# Substitutions in a minibinder against a Pseudomonas DUF3077 protein

The binder covered a largely helical surface of a DUF3077 domain-containing protein from Pseudomonas. Along this surface, glycines and small side chains lay among leucines, valines and histidines, with a lysine at one end and a glutamate-bearing loop at the other. Nothing was measured in the laboratory: every structure and outcome came from a computational model.

Target sequence: MSFDDSEPVDNANHVAVLQVELATTLLRREWKKVLQAIERAPNQKMLVHTASVAHGFALGLLAGEIITTRGYQAMTALISKAELMMHAELSSKSK

Starting binder, 82 residues: MSRRRRRELAERVLDAVLETAERARPRRGRRRIGRIVTREGRPFVDRLLRRGDDEDLIDVIFFFLAFFYFFKIVLLRRRRRR

Predicted starting complex, target first:
């Protein structure tokens, strides 16, 4: 956890931040696609490819001022968590 | 290709990205985008290159293609009529 049992709250907090900052259906759909691609990666190579795209997505929105630094931090936290979980899953089960 | 040559190519891609992004927003924020890309994007690129596999440069390219694609779409949507 992050020093005091707030890990589940941190994830919900990140989701809530993005619900506010991703104001259009297009942005929410593209975010969902980017995150789902990580969660569906069939191997480590594709996991890194999809995570790279996701980080580029988040940075592009930050540079375009669509999201704030807080929104960017929320996105990258969720992307990194999905990547870490899928890395562990793929490492234990060759696919 | 050597690990150092791949790093050099990735740095050239990053520099080209910074130059292109600065041209897209030259007014009051002319160095803001460069600062953002350097502070947030460069550490991610460095992490990819540290893995040292044959596809680290491809992943750097995916990262920047996604960055430009969404950055350009956002800018076009914000200022289509202005």

Helix 3 of the binder ran along the site from target K45 to target I66, and helix 2 lay beside it. Each step made substitutions in the binder and was compared with the parent sequence, meaning the best design up to that point.

## Step 1: F62V and F63Q

With F62V and F63Q, the binder was predicted to bind more weakly. In helix 3, F62 had rested on target H49 and V53, and F63 had covered target S52, H55, G56 and L59. The variant could not be placed reliably. Losing adjacent aromatic rings probably removed too much nonpolar surface, although the two effects could not be separated.

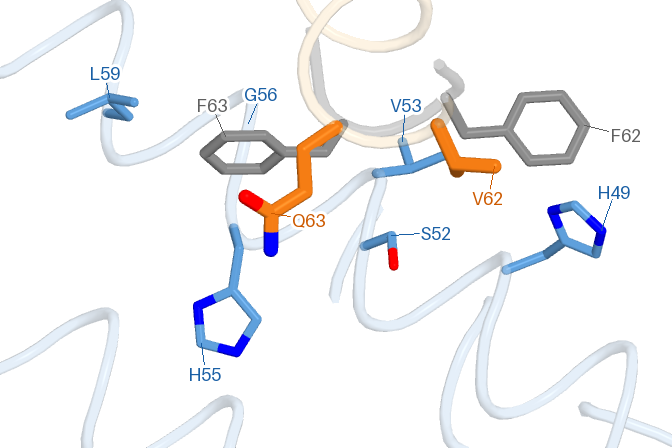
F62V and F63Q near target H49, V53, H55 and L59, with old side chains in gray, new ones in orange and target residues in blue. In every panel, a dashed line is a polar contact in that particular model; the text follows the consensus of the predictions, so the two can differ.

## Step 2: F44H and E55S

The F44H and E55S variant scored about level with the parent sequence and was not kept. In helix 2, H44 still met target H55 but lacked the phenylalanine's contact with target S52. In helix 3, E55 had lain against target K45 and H49, forming a salt bridge with the lysine, whereas serine only grazed K45. Binder F70 also left target E30. The salt bridge therefore seemed dispensable in this background.

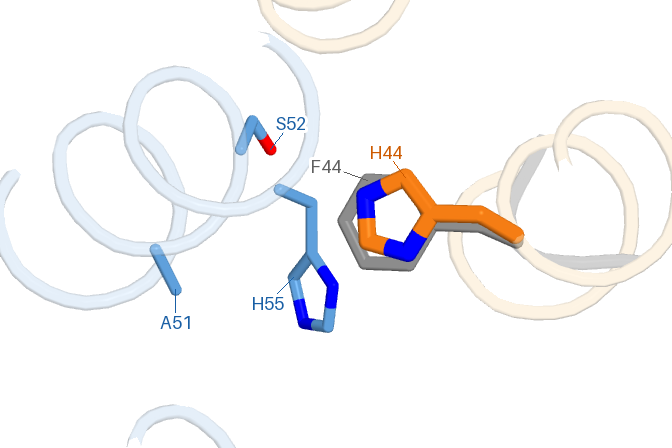
F44H beside target A51, S52 and H55.

## Step 3: R32T, L48S and E55Q

Combining R32T, L48S and E55Q made the design less likely to bind, by the model. No dependable pose emerged. R32, in helix 2, had formed a salt bridge with target E65, while L48, in the same helix, had only brushed target V48 and S52. Neutral glutamine also removed the charge facing target K45. Since step 2 had tolerated losing that charge, the other substitutions were plausible causes.

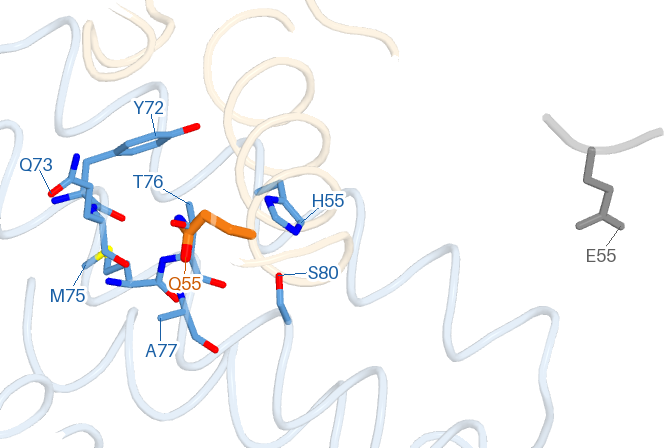
E55Q, overlaid on the parent's pose, with target H55, Y72, Q73 and T76 among the residues drawn.

## Step 4: E40F, F44L and A66I

A design carrying E40F, F44L and A66I was expected to be a weaker binder. Its position on the target was uncertain. In the parent sequence, E40 of helix 2 lay against target L59 and Y72, F44 against target S52 and H55, and A66 of helix 3 against target V53 and G56. An alanine facing a glycine lets helices approach closely, so branched isoleucine may have held them apart, but it was not tested alone.

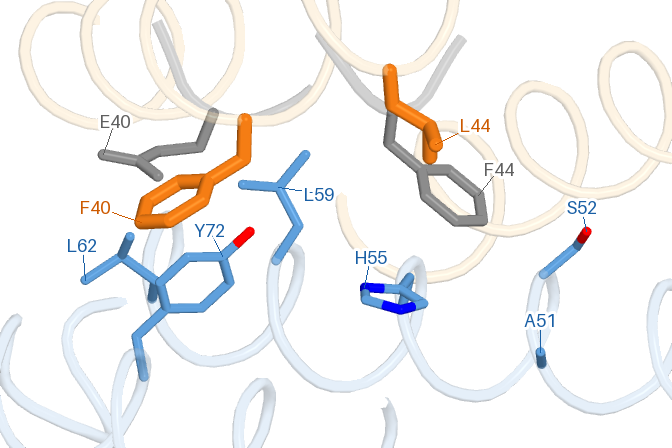
E40F and F44L, overlaid on the parent's pose, near target S52, H55, L59 and Y72.

## Step 5: F67N

F67N scored below the parent sequence. This helix 3 phenylalanine had spread across target G56, L59, G60 and A63, and without it the model found no convincing arrangement. Glycines leave a shallow patch of exposed backbone that a flat ring can cover. Asparagine was probably too small and polar to do the same.

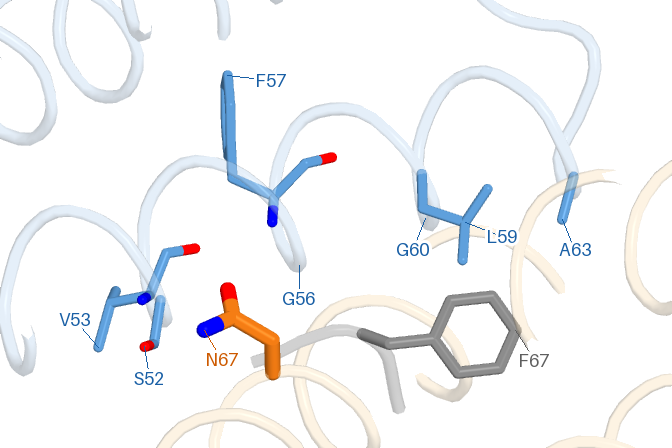
F67N, overlaid on the parent's pose, facing target G56, L59, G60 and A63.

## Step 6: F44R, L48Q and F70S

Weaker binding was predicted when F44R, L48Q and F70S were made together. The ring of F44 had met target S52 and H55, that of F70 in helix 3 had met target E30 and F57, and L48 had been marginal. All three nonpolar side chains became polar or charged, and no reliable complex resulted. The cost could not be assigned to one position.

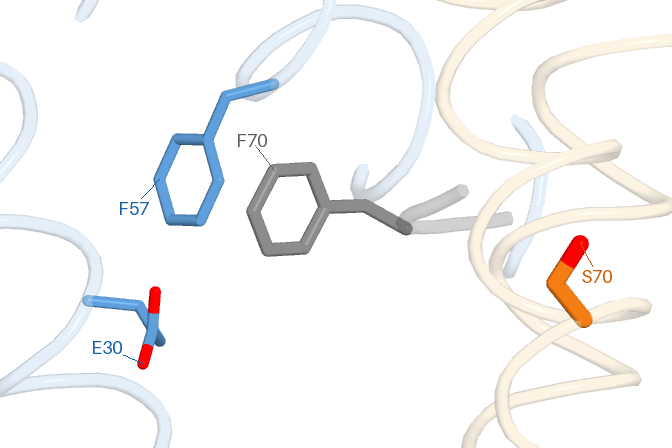
F70S, overlaid on the parent's pose, near target E30 and F57.

## Step 7: R32Q and E55P

The pair R32Q and E55P left the design less likely to bind, by the model. Glutamine could not reproduce the salt bridge to target E65, and proline removed the one to target K45. Proline also lacks a backbone amide hydrogen and may have disturbed helix 3. With no trustworthy pose, either explanation remained possible.

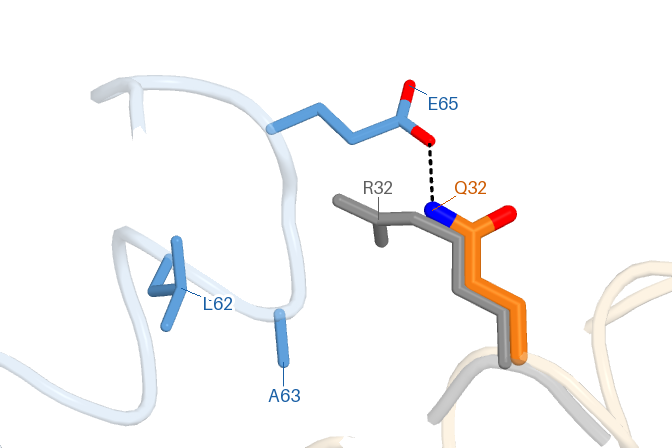
R32Q near target L62, A63 and E65.

## Step 8: F63Y

F63Y was predicted to bind much more tightly and was carried into the new parent sequence. Tyrosine kept the ring's contacts with target H55, G56 and L59, though not with S52. Elsewhere, binder R32 gained hydrogen bonds to the backbone of target L62 and A63. The added hydroxyl had no evident hydrogen-bond partner, so the local contacts did not explain the size of the gain. The binder may have settled slightly differently along the site.

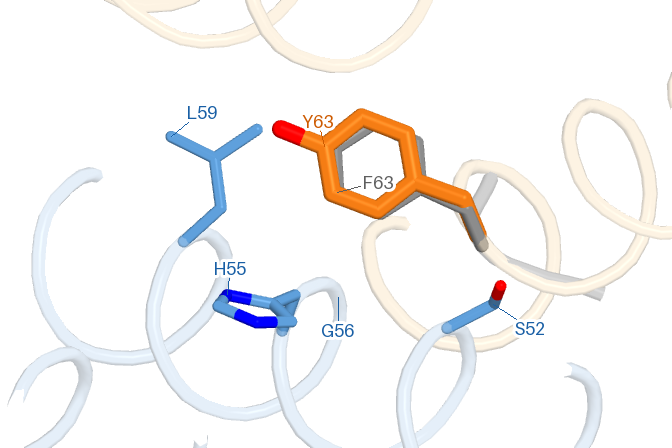
F63Y against target S52, H55, G56 and L59.

## Step 9: E55Y

With E55Y, the design scored far below the parent sequence. The glutamate now made a hydrogen bond to target H49 as well as its salt bridge with target K45, and the tyrosine variant had no well-defined pose. Serine had been tolerated here in an earlier background, so the ring's bulk may have mattered along with the lost polar interactions.

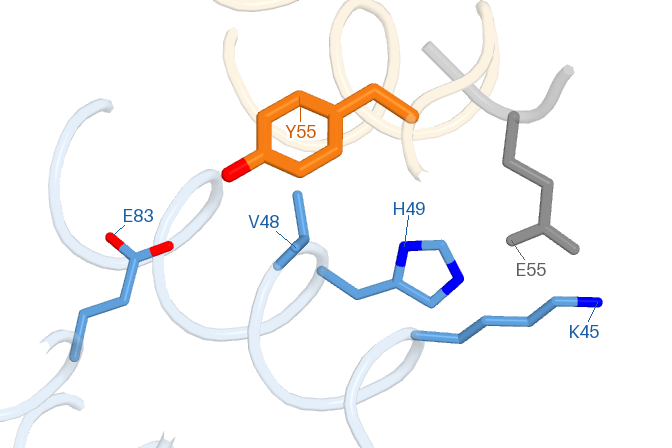
E55Y, overlaid on the parent's pose, near target K45, V48, H49 and E83.

## Step 10: E55Y and V74I

Together, E55Y and V74I were expected to give a much weaker binder. V74, late in helix 3, had fitted against target G64 and I66, and isoleucine added a methylene group there. The complex was again unresolved. Because E55Y alone had a similar effect, this step showed only that V74I did not compensate for it.

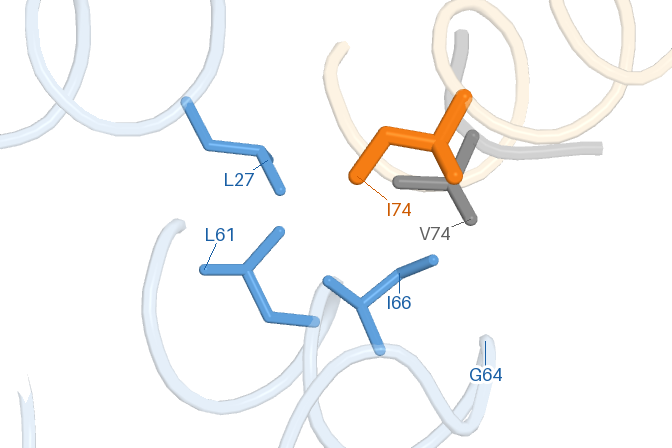
V74I near target L61, G64 and I66.

## Step 11: R51V, E55L and R77E

By the model, R51V, E55L and R77E made the design far less likely to bind. R51, in helix 2, had lain on target V48 and formed a salt bridge with target E83. R77, in helix 3, had only skimmed target L26. Nonpolar residues at 51 and 55 removed neighboring charge pairs with target E83 and K45, which may be why the variant could not be placed with confidence.

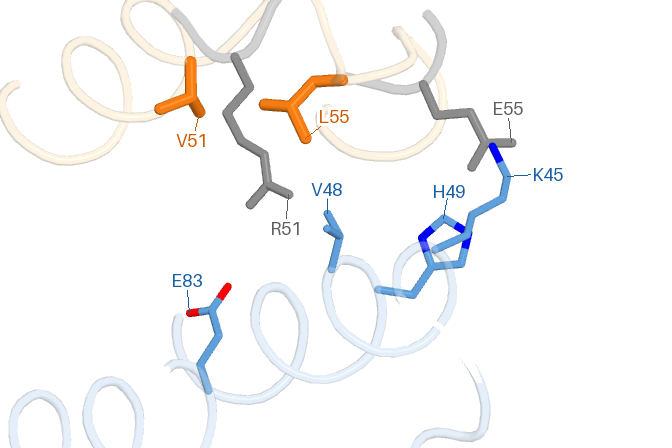
R51V and E55L near target K45, V48, H49 and E83.

## Step 12: L48R

Much weaker binding was predicted for L48R. The leucine had made only light contact with target V48 and S52, yet the arginine variant had no credible pose. Those contacts did not account for so large a change.

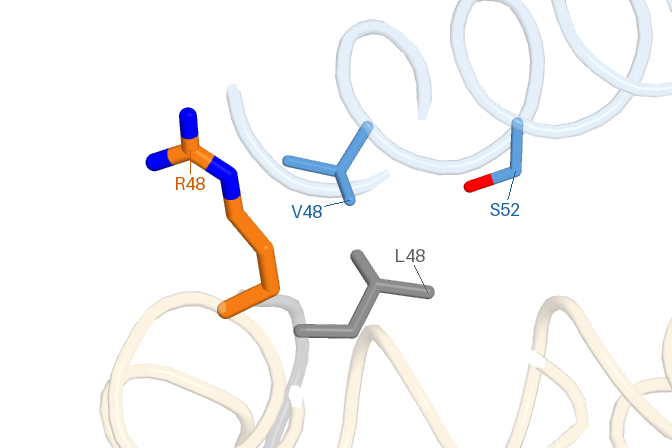
L48R, overlaid on the parent's pose, beside target V48 and S52.

## Step 13: R32L and E55W

The R32L and E55W variant scored far below the parent sequence. Leucine could supply neither the arginine's salt bridge with target E65 nor its hydrogen bonds to the backbone of target L62 and A63. Tryptophan placed a large ring opposite target K45 and H49, as tyrosine had in step 9. Either could have left the binder without a settled position.

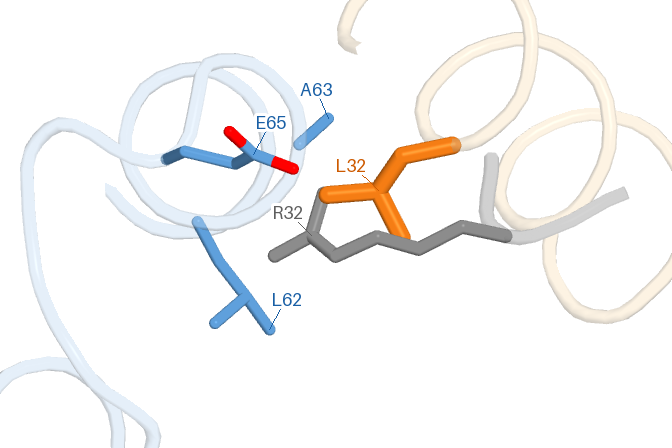
R32L near target L62, A63 and E65.

## Step 14: Y63R and F70W

Y63R with F70W was expected to be a much weaker binder. A flexible, charged side chain replaced the ring over target H55, G56 and L59, while a larger ring was introduced opposite target E30 and F57. The model gave no firm pose. As in step 1, the result was consistent with a need for an aromatic residue at 63, though neither step isolated it.

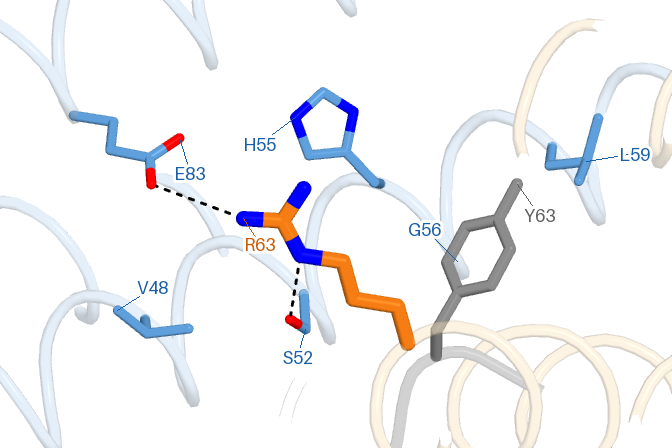
Y63R near target S52, H55, G56 and L59.

## Step 15: R25V and L48R

The combination of R25V and L48R was predicted to bind much more tightly, and both entered the parent sequence. R48 lay against target V48 and donated a hydrogen bond to target S52, using both its aliphatic stem and its polar tip. The loop residue R25 had only grazed target E65, and valine made no consistent contact. Salt bridges from binder R51 to target E83 and from binder R78 to target E65 were lost.

This variant differed from that of step 12 only by R25V, so the value of R48 depended on position 25. The contacts did not show why. Removing a positive charge may have offset the added one in this arginine-rich binder, but R25V was never tested alone.

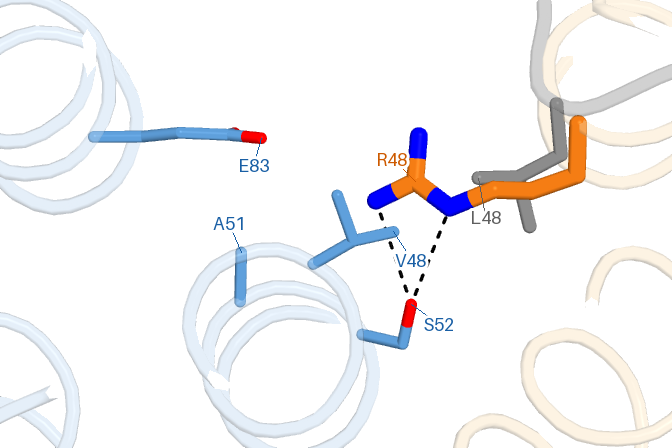
L48R among target V48, A51, S52 and E83.

## Step 16: D59Y

D59Y was about as likely to bind as the parent sequence, by the model, and was not retained. Like the aspartate, this helix 3 tyrosine touched target V48 and H49, but it lost the hydrogen bond to the histidine. Binder R48 gained a salt bridge with target E83, while binder Y63 lost contact with target L59. These changes appeared to balance.

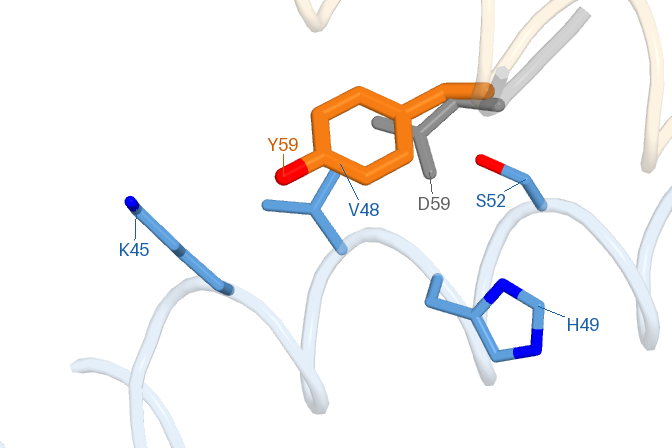
D59Y near target K45, V48, H49 and S52.

## Step 17: Y63F

The reversion Y63F was predicted to bind more weakly. Phenylalanine touched target S52 in addition to H55, G56 and L59, binder I36 reached target L59, and binder R48 paired with target E83. However, binder E40 lost a hydrogen bond to target Y72, and binder F70 left target E30. Tyrosine was thus favored in both backgrounds, perhaps through its influence on the rest of the interface.

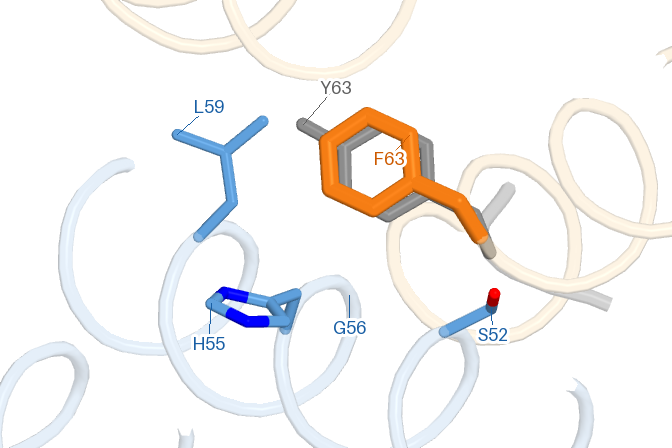
Y63F against target S52, H55, G56 and L59.

## Step 18: D59Q, F70R and F71L

D59Q, F70R and F71L together scored far below the parent sequence, and no reliable pose was found. D59 had hydrogen-bonded to target H49, F70 had met target E30 and F57, and F71 of helix 3 had covered target A63 and G64. Step 16 suggested that the aspartate was replaceable. A charge beside target F57, or the loss of a flat ring over target G64, was therefore the likelier cause.

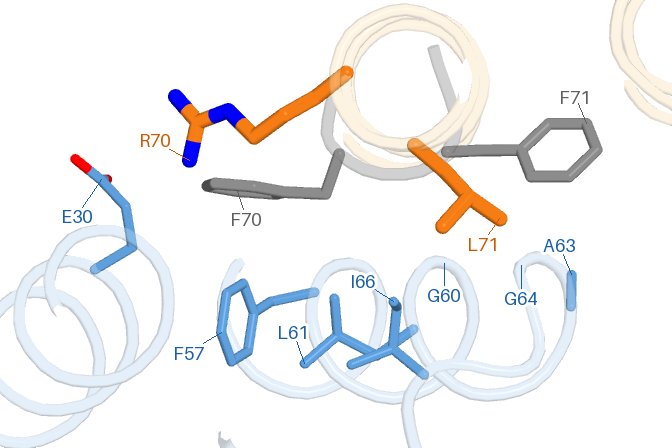
F70R and F71L, overlaid on the parent's pose, near target E30, F57, A63 and G64.

## Step 19: F62L, F70T and R82Q

With F62L, F70T and R82Q, the design was expected to be a stronger binder, and all three were kept. Leucine preserved the contacts with target H49 and V53. Threonine gave up target E30 but retained F57 and reached G60 and L61, suggesting that a compact side chain sat closer to the target helix. The terminal residue 82 had no consistent contact before or after, although its substitution removed another positive charge. No single substitution could be credited.

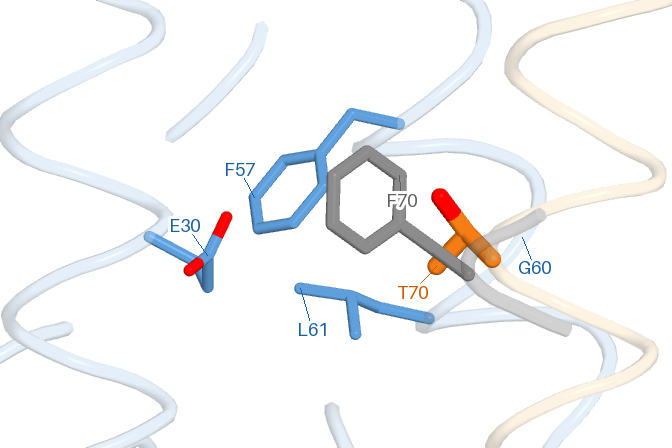
F70T near target E30, F57, G60 and L61.

## The final design

The best design came from step 19 and carried R25V, L48R, F62L, F63Y, F70T and R82Q. It was predicted to bind much more tightly than the starting binder, and its interface was modelled with confidence.

Final sequence: MSRRRRRELAERVLDAVLETAERAVPRRGRRRIGRIVTREGRPFVDRRLRRGDDEDLIDVILYFLAFFYTFKIVLLRRRRRQ

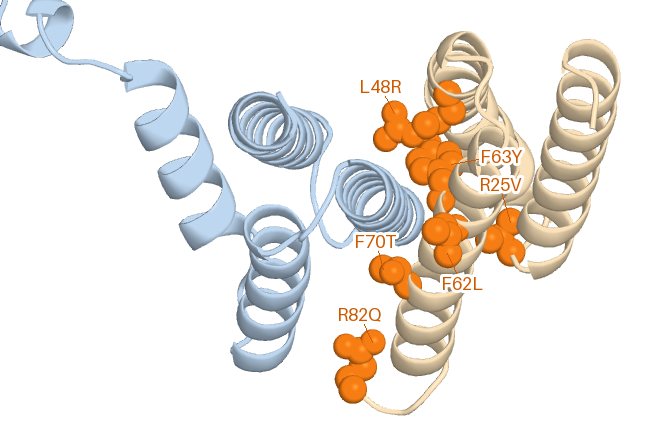
The final complex, with the target in pale blue, the binder in pale orange and side chains that differ from the start as orange spheres.

## What the predictions favor on this target

The predictions favored flat rings and small side chains from helix 3 over the target's glycine-rich stretch, G56 to G64. The clearest preferences were tyrosine over phenylalanine at binder position 63 and phenylalanine over asparagine at 67. Binder A66, F71 and V74 completed this surface, while leucine at 62 and threonine at 70 were accepted together.

Polar contacts bordered that core. Binder R32 engaged target E65 and the nearby backbone, R78 bonded to the backbone of target G64, and E40 bonded to target Y72. Arginine at binder position 48 reached target S52 but was favored only alongside R25V. Binder positions 44 and 59 tolerated histidine and tyrosine, respectively.

Opposite target K45 and H49, the predictions supported glutamate or possibly serine at binder position 55, and argued against a bulky ring. Variants that replaced R32, made position 63 nonaromatic or enlarged A66 were also disfavored, although each carried other substitutions that may have shared the cost.